Side-chain recognition between a nanobody and a bacterial beta barrel protein

The target was a bacterial protein containing a beta barrel domain of the kind found in the N-lobe and C-lobe of transferrin-binding protein B. Its binding site lay across several beta strands and their neighboring loops, and the binder was a nanobody of 119 residues.

Target sequence: MKQFITIMLAILLCCGCSGGSEFVAETGPFNGGFTNENGESIGAFSFTVINNVLQGTGVINHNGDNITVTISAALSGKVINGQVNNSTFGAGPLWGTFDNVSYAEGGFTFTGNAGVATTTGTWSAAIP

Starting nanobody: QVKLQESGGGLVQPGGSLRLSCASSVPISSFFRMGWYRQAPGKQRELVAGISVFGYTFYADSVKGRFTISRDDAKNTVFLQMNSLTTEDTAVYYCNARQRRGGSAIDYWGQGTQVTVSS

Predicted complex (target, then binder):
Amino acid sequence: MKQFITIMLAILLCCGCSGGSEFVAETGPFNGGFTNENGESIGAFSFTVINNVLQGTGVINHNGDNITVTISAALSGKVINGQVNNSTFGAGPLWGTFDNVSYAEGGFTFTGNAGVATTTGTWSAAIP
Amino acid sequence: QVKLQESGGGLVQPGGSLRLSCASSVPISSFFRMGWYRQAPGKQRELVAGISVFGYTFYADSVKGRFTISRDDAKNTVFLQMNSLTTEDTAVYYCNARQRRGGSAIDYWGQGTQVTVSS
């Protein structure tokens, strides 16, 4: 009983050590922008990365209205999964990747709370 | 059809400079990011430098401070100014551009231009 538990714990610790170098993004601030599917600039934002959590604020133009949004995401290595959100006006997923420690890019959507149109686009961000 | 054409490669002595150009057949404002990659013999293609549609630049650590990427939207051209070249910079340099279509990123590549740094 105790011998099996010890062996299992040792195996788990060794498995955790077998990976490559862990990716650690720069803290920031990162400055970035949103584009729509036509390549037009529709907003700007900034974020910081602390403990694999991306947090930021910005503006998205949605249906002609400039909407202040929060940006929050979890990092898993270089992979970004999160959202853009304004509790009054809408929300949607934000996803992407870091190409290196100082640059990231991806896609997003923003859907209005009133069931109106969805804005779909691209984002990119870098350390100045 | 999107076509990217590199120019400006060649032979240069260590410590020298070259300027690469990448001309696009479409407005470069239609790409959310353009960049330069390089591939030395027997190595994988690696990022050198990039520039977003917003003008934000990023660089590989090995070229920071020596290389400068820039864009000229009026000429539909992206440039890579390469200074203080060493033999480690010898590679084929490829222009890259990215668009997003229906949620997916699409990459376009040039045919490449050879840069050789040799005494």

Residues are numbered sequentially along each chain, not by an antibody convention. One part of the site, the target strand from Asn31 to Thr35, included Gly32 and Gly33, whose lack of side chains left the backbone accessible. Another held the target's aromatic Tyr103 and acidic Asp99 and Glu105. The starting nanobody met the first part with Phe54 and Tyr56 of its second binding loop, CDR2, and the other with Phe32 and Arg33 of CDR1, Phe58 of CDR2 and Arg98 of CDR3.

None of these nanobodies was made or assayed, and all structures and binding outcomes were computed. Each round began from the running best, and its swaps were carried forward only where stated.

Round 1. Relative to the running best, at this point the starting design, serine in place of Phe54 was predicted to bind worse. The CDR2 ring had lain against the target's Gly33, Phe34, Thr35 and Ser41, and the serine variant could not be placed reliably on the target. A small polar side chain probably left this flat stretch uncovered.

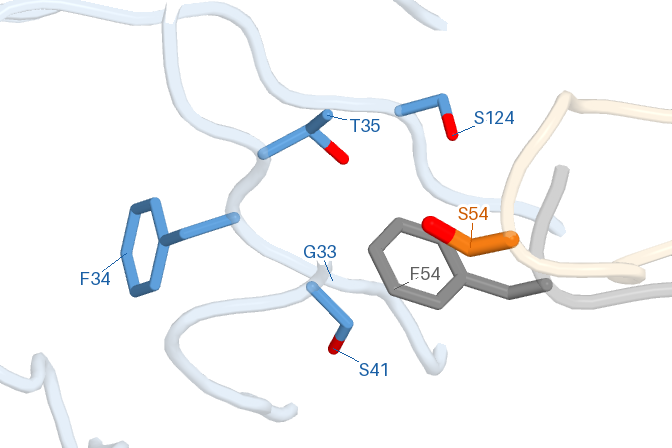
Serine in place of Phe54 near target Gly33, Phe34, Thr35 and Ser41, with the old side chain gray, the new one orange and target residues blue. Throughout, dashed lines are the polar contacts of just the one model drawn; the text goes by what most predictions agree on, which may be fewer bonds.

Round 2. Against the target, the form with tyrosine in place of Phe32 and valine in place of Phe54 was predicted to perform worse than the running best. Phe32 of CDR1 had rested on the target's Glu105 and Thr122, and the variant had no dependable binding geometry. Losing the ring at binder position 54 could again have been responsible, although the added hydroxyl at 32 was not examined separately.

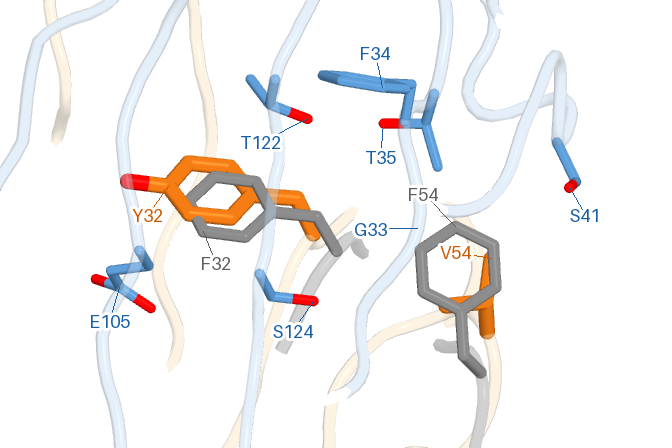
Valine in place of Phe54 and tyrosine in place of Phe32, with target Gly33, Phe34, Glu105 and Thr122.

Round 3. The variant with glycine in place of Phe32, isoleucine in place of Phe54 and methionine in place of Arg100, set against the running best, was a weaker predicted binder. Its position on the target was uncertain. Two contacting rings were gone, as was the CDR3 arginine that had hydrogen-bonded to the target's Thr122, and any of these losses could have mattered.

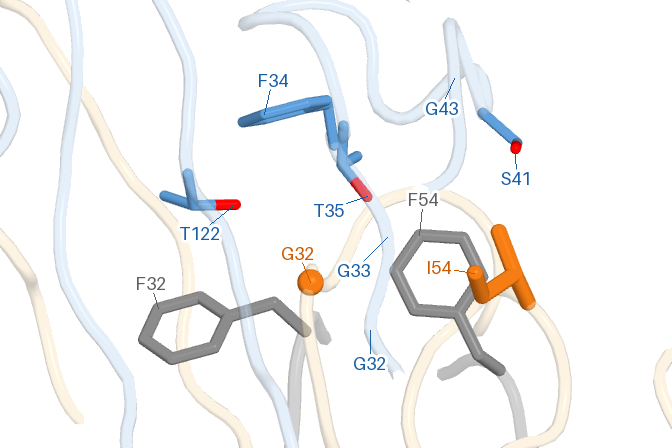
Isoleucine in place of Phe54 and glycine in place of Phe32, with target Gly33, Phe34, Thr35 and Thr122.

Round 4. With histidine in place of Ser29, phenylalanine in place of Thr57 and serine in place of Tyr59, computed binding came out about equal to the running best. Position 29 in CDR1 had no lasting contact in either form, and position 57 in CDR2 only grazed the target around Ala126. The hydrogen bond from binder position 59 to the target's Asn100 survived, presumably because it used backbone atoms.

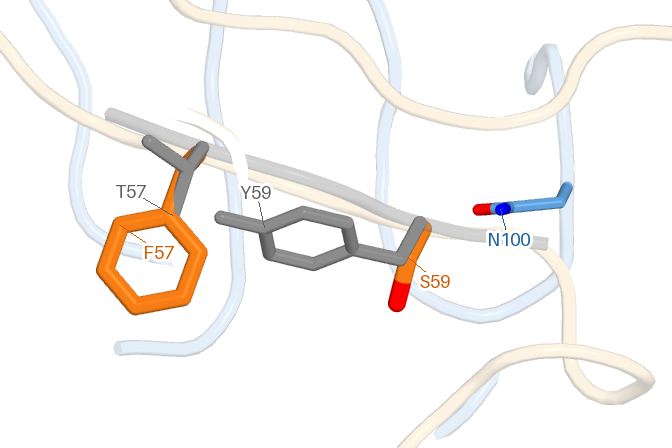
Serine in place of Tyr59 and phenylalanine in place of Thr57, with target Asn100.

Round 5. With asparagine in place of Arg33, the modelled grip on the target loosened. This CDR1 arginine had formed salt bridges with the target's Asp99 and Glu105 while lying against its Tyr103, and no trustworthy complex emerged without it. Asparagine, being short and neutral, was probably a poor partner for the pair of carboxylates.

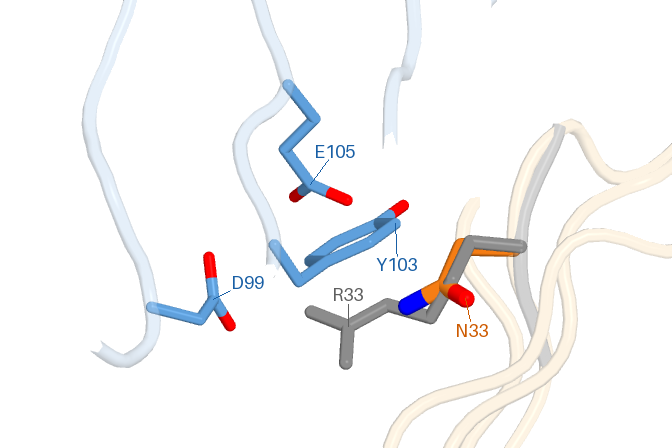
Asparagine in place of Arg33, laid onto the earlier design's pose, with target Asp99, Tyr103 and Glu105.

Round 6. For the binder carrying glycine in place of Arg98, predicted association with the target was on par with the running best. A salt bridge from CDR3 to the target's Glu105 disappeared, while binder Tyr56 gained contact with target Ala126. The bridge seemed dispensable, perhaps because binder Arg33 still paired with the same glutamate.

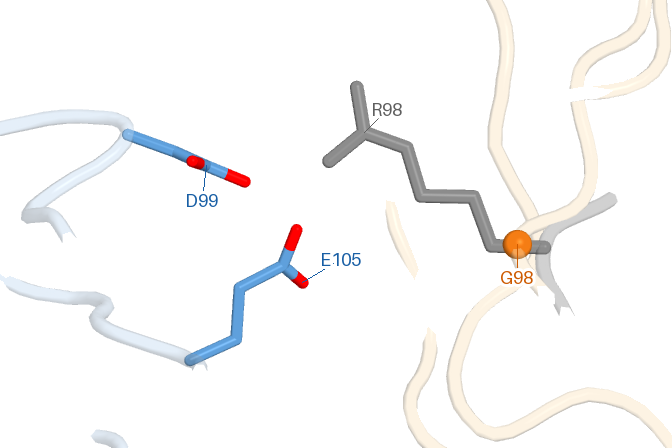
Glycine in place of Arg98, with target Asp99 and Glu105.

Round 7. Relative to the running best, threonine in place of Ser52 was predicted to bind better. The CDR2 serine had only brushed the target's Tyr103 and Ser124, whereas threonine sat firmly against that tyrosine, its extra methyl group probably filling a small gap. Binder Phe58 also reached target Ala126 and framework Lys64 formed a salt bridge with target Glu26, although binder Phe54 lost contact with target Ser41. The swap was kept.

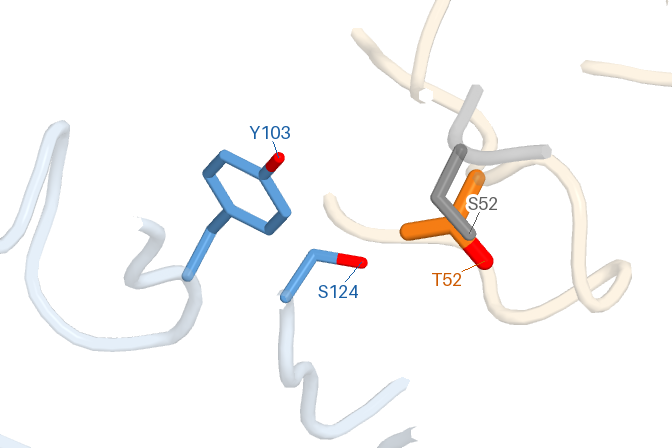
Threonine in place of Ser52, with target Tyr103 and Ser124.

Round 8. The form with phenylalanine in place of Val53 was predicted to perform worse against the target than the running best. This CDR2 position traded a faint contact with the target's Thr35 for faint ones with its Gly39 and Ser41, and binder Phe54 regained contact with that serine. In this setting the ring apparently added bulk without finding a close fit.

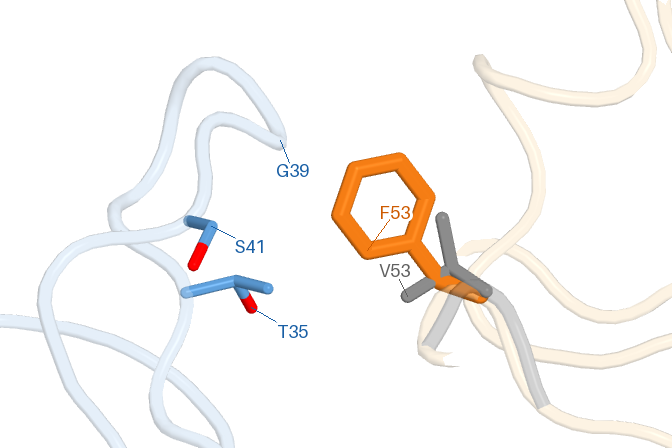
Phenylalanine in place of Val53, with the old binder laid onto the new pose, near target Thr35, Gly39 and Ser41.

Round 9. The variant with leucine in place of Phe58, set against the running best, was a far weaker predicted binder. The CDR2 ring had contacted the target's Tyr103 and Ala126, and the variant could not be positioned with confidence. Since leucine is also hydrophobic, the result suggested a need for the reach and flat face of an aromatic ring.

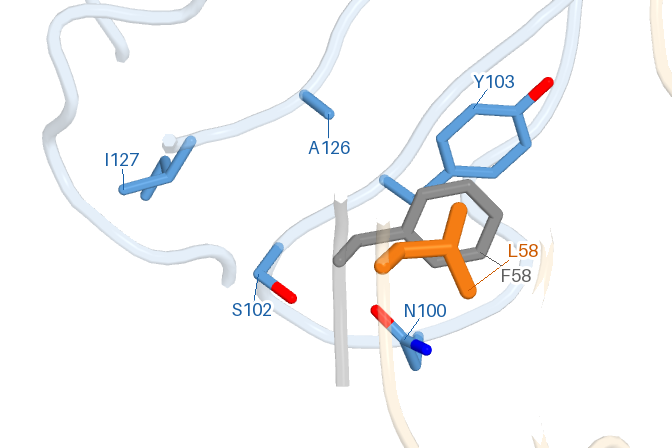
Leucine in place of Phe58, with target Ser102, Tyr103 and Ala126.

Round 10. With leucine in place of Phe31, phenylalanine in place of Val53 and leucine in place of Arg101, computed binding came out far stronger than for the running best. This time Phe53 settled against the target's Thr35 and Ser41. Binder Arg33 gained a hydrogen bond to target Tyr103, and binder Phe54 again met target Ser41. Position 31 in CDR1 remained without steady contact, and 101 in CDR3 went from none to skimming the target's Glu37. Because Phe53 alone had fared worse, one or both leucines evidently contributed, perhaps by changing how the loops sat. All three swaps were carried forward.

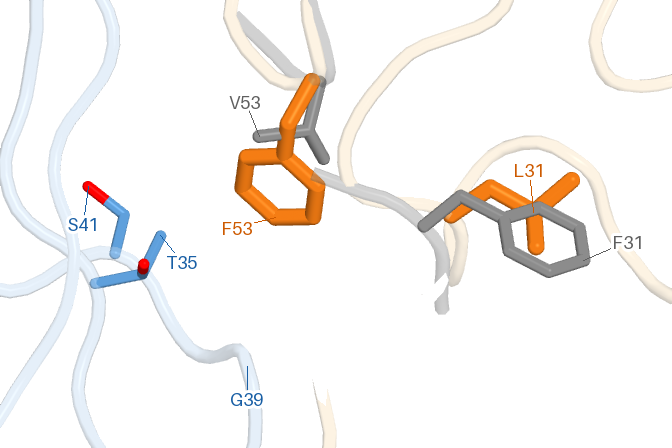
Phenylalanine in place of Val53 and leucine in place of Phe31, with target Thr35, Gly39 and Ser41.

Round 11. With glutamate in place of Gln99 and glycine in place of Leu101, the modelled grip loosened greatly. Of these CDR3 residues, only the leucine had touched the target, and lightly, yet the variant had no reliable bound arrangement. The old contacts did not explain so large a loss. Added negative charge near an acidic site and a more flexible loop were both possible causes.

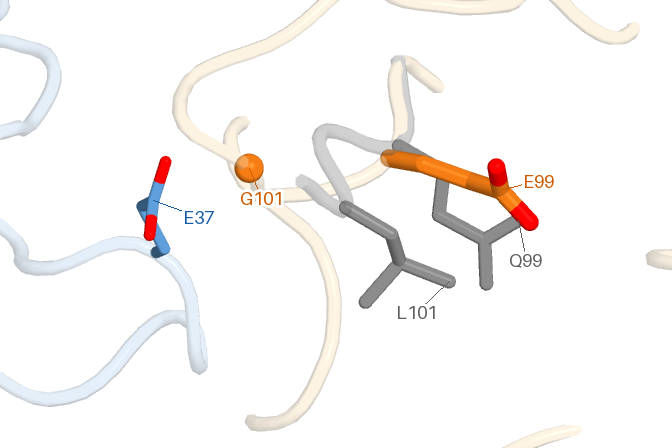
Glycine in place of Leu101 and glutamate in place of Gln99, laid onto the earlier design's pose, with target Glu37.

Round 12. For the binder carrying histidine in place of Tyr56 and threonine in place of Tyr59, both in CDR2, predicted association was strongly disfavored relative to the running best. Histidine stayed against the target's Asn31 and Gly32 and even hydrogen-bonded to the backbone of the former, while binder position 59 remained marginal. However, binder Arg33 lost its hydrogen bond to target Tyr103, and binder Lys64 its salt bridge to target Glu26. The local gain may have been outweighed by a shift across the wider interface.

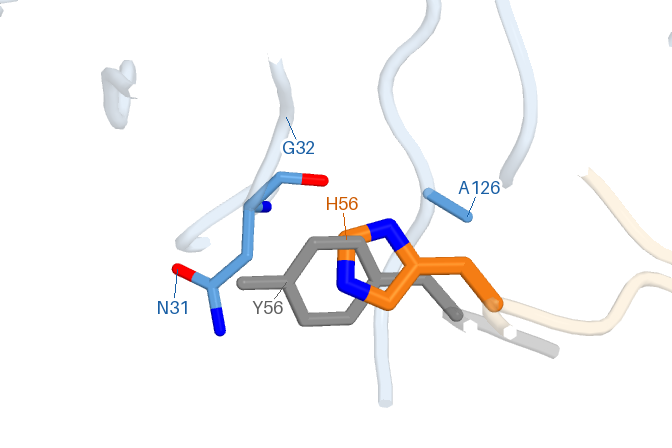
Histidine in place of Tyr56, with target Asn31, Gly32 and Ala126.

Round 13. Relative to the running best, lysine in place of Thr57 was predicted to bind far worse. Both side chains made only glancing contact from CDR2 with the target's Ala126, Ile127 and Pro128, so the contacts offered no explanation.

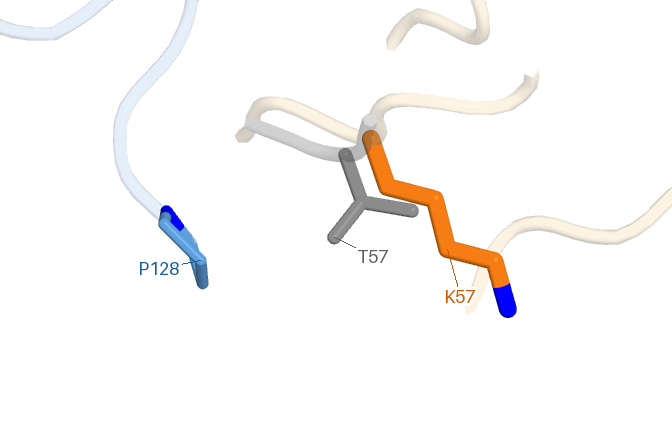
Lysine in place of Thr57, with target Pro128.

Round 14. Against the target, the form with alanine in place of Phe54 and lysine in place of Ser104 was predicted to perform better than the running best. Alanine gave up the old ring's contacts, but neighboring Phe53 extended to the target's Gly33 and now covered that residue along with Phe34, Thr35 and Ser41. This probably explained the contrast with the first three rounds, when no adjacent ring could take over. Position 104 in CDR3 had no steady contact in either form, though its new positive charge might have suited the acidic target. The effects could not be separated, and both swaps were kept.

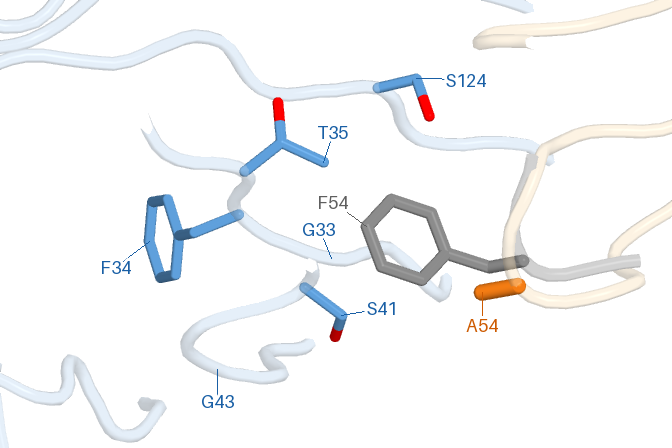
Alanine in place of Phe54, with target Gly33, Phe34, Thr35 and Ser41.

Round 15. The variant with glutamate in place of Phe53, lysine in place of Arg100 and glutamate in place of Gly102 was a far weaker predicted binder than the running best. No convincing complex was found. Besides removing the ring over the target's Gly33, the swaps altered two CDR3 residues: Arg100 had paired with target Glu105 and leaned on target Thr122, and Gly102 had shared a backbone-to-backbone hydrogen bond with target Glu37. Lost packing and repulsion between acids could both have contributed.

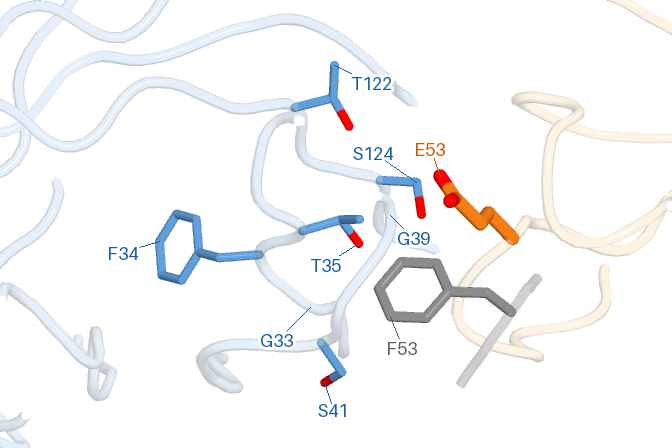
Glutamate in place of Phe53, with target Gly33, Phe34, Thr35 and Ser41.

Round 16. With serine in place of Phe53 and isoleucine in place of Thr57, computed binding came out far weaker than for the running best. Serine held none of the ring's contacts, and binder position 57 stayed peripheral. Binder Leu47 and Tyr59 gained contacts with target Asn100, and binder Tyr56 a hydrogen bond to the backbone of target Gly32. Meanwhile binder Arg33 lost its hydrogen bond to target Tyr103, and binder Phe58 left target Ala126. Uncovering the strand seemed the likeliest cause, although position 57 had also proved sensitive.

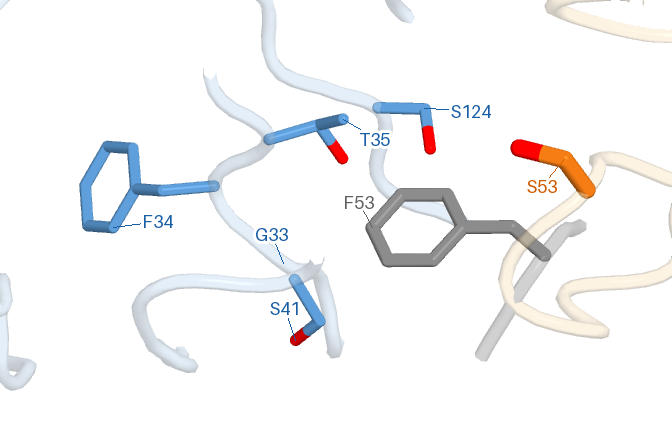
Serine in place of Phe53, with target Gly33, Phe34, Thr35 and Ser41.

Round 17. With threonine in place of Ala105 and glutamate in place of Ile106, the modelled grip tightened. Neither CDR3 position made steady contact with the target before or after, which left the benefit of the more polar pair unexplained. Both swaps were kept.

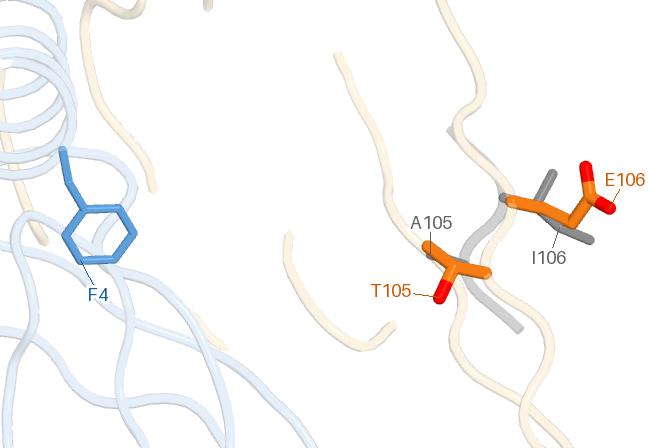
Threonine in place of Ala105 and glutamate in place of Ile106, with target Phe4.

The design from round 17 was the best overall and was predicted to bind far better than the start. It carried the new residues Leu31, Thr52, Phe53, Ala54, Leu101, Lys104, Thr105 and Glu106.

Final nanobody: QVKLQESGGGLVQPGGSLRLSCASSVPISSLFRMGWYRQAPGKQRELVAGITFAGYTFYADSVKGRFTISRDDAKNTVFLQMNSLTTEDTAVYYCNARQRLGGKTEDYWGQGTQVTVSS

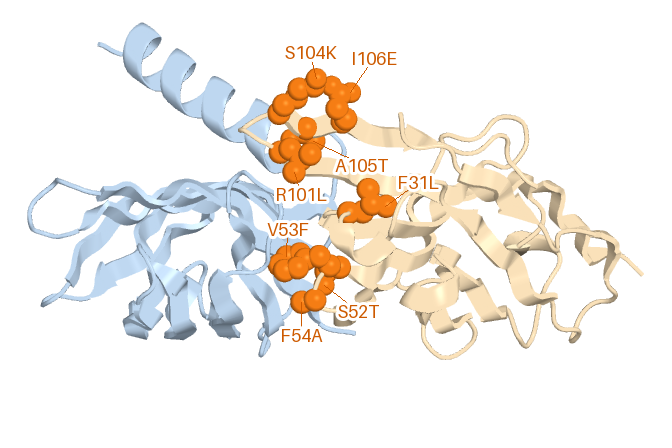
The whole final complex, with the target pale blue, the nanobody pale orange and the side chains that differ from the start as orange spheres.

The predictions favored a binder that laid an aromatic ring over the target's Gly33, Phe34, Thr35 and Ser41. Binder position 54 could supply it, but the best design used phenylalanine at 53 beside alanine at 54, with leucines at 31 and 101. Around the target's Tyr103, they favored threonine at binder position 52, an aromatic ring at 58, and arginine at 33 to bridge the target's Asp99 and Glu105. Binder Phe32, Tyr56, Arg100 and Gly102 also carried contacts, though they were only ever swapped alongside other residues. Framework Lys64 added a salt bridge, while that of binder Arg98 appeared optional when examined.

The predictions disfavored leaving the glycine-containing strand without a ring, shortening and neutralizing binder Arg33, and placing leucine at 58 or lysine at 57. Variants with glutamate at binder positions 53, 99 or 102 also fared badly, always in combination with other swaps, whereas glutamate was accepted at 106, which made no steady contact with this acidic target.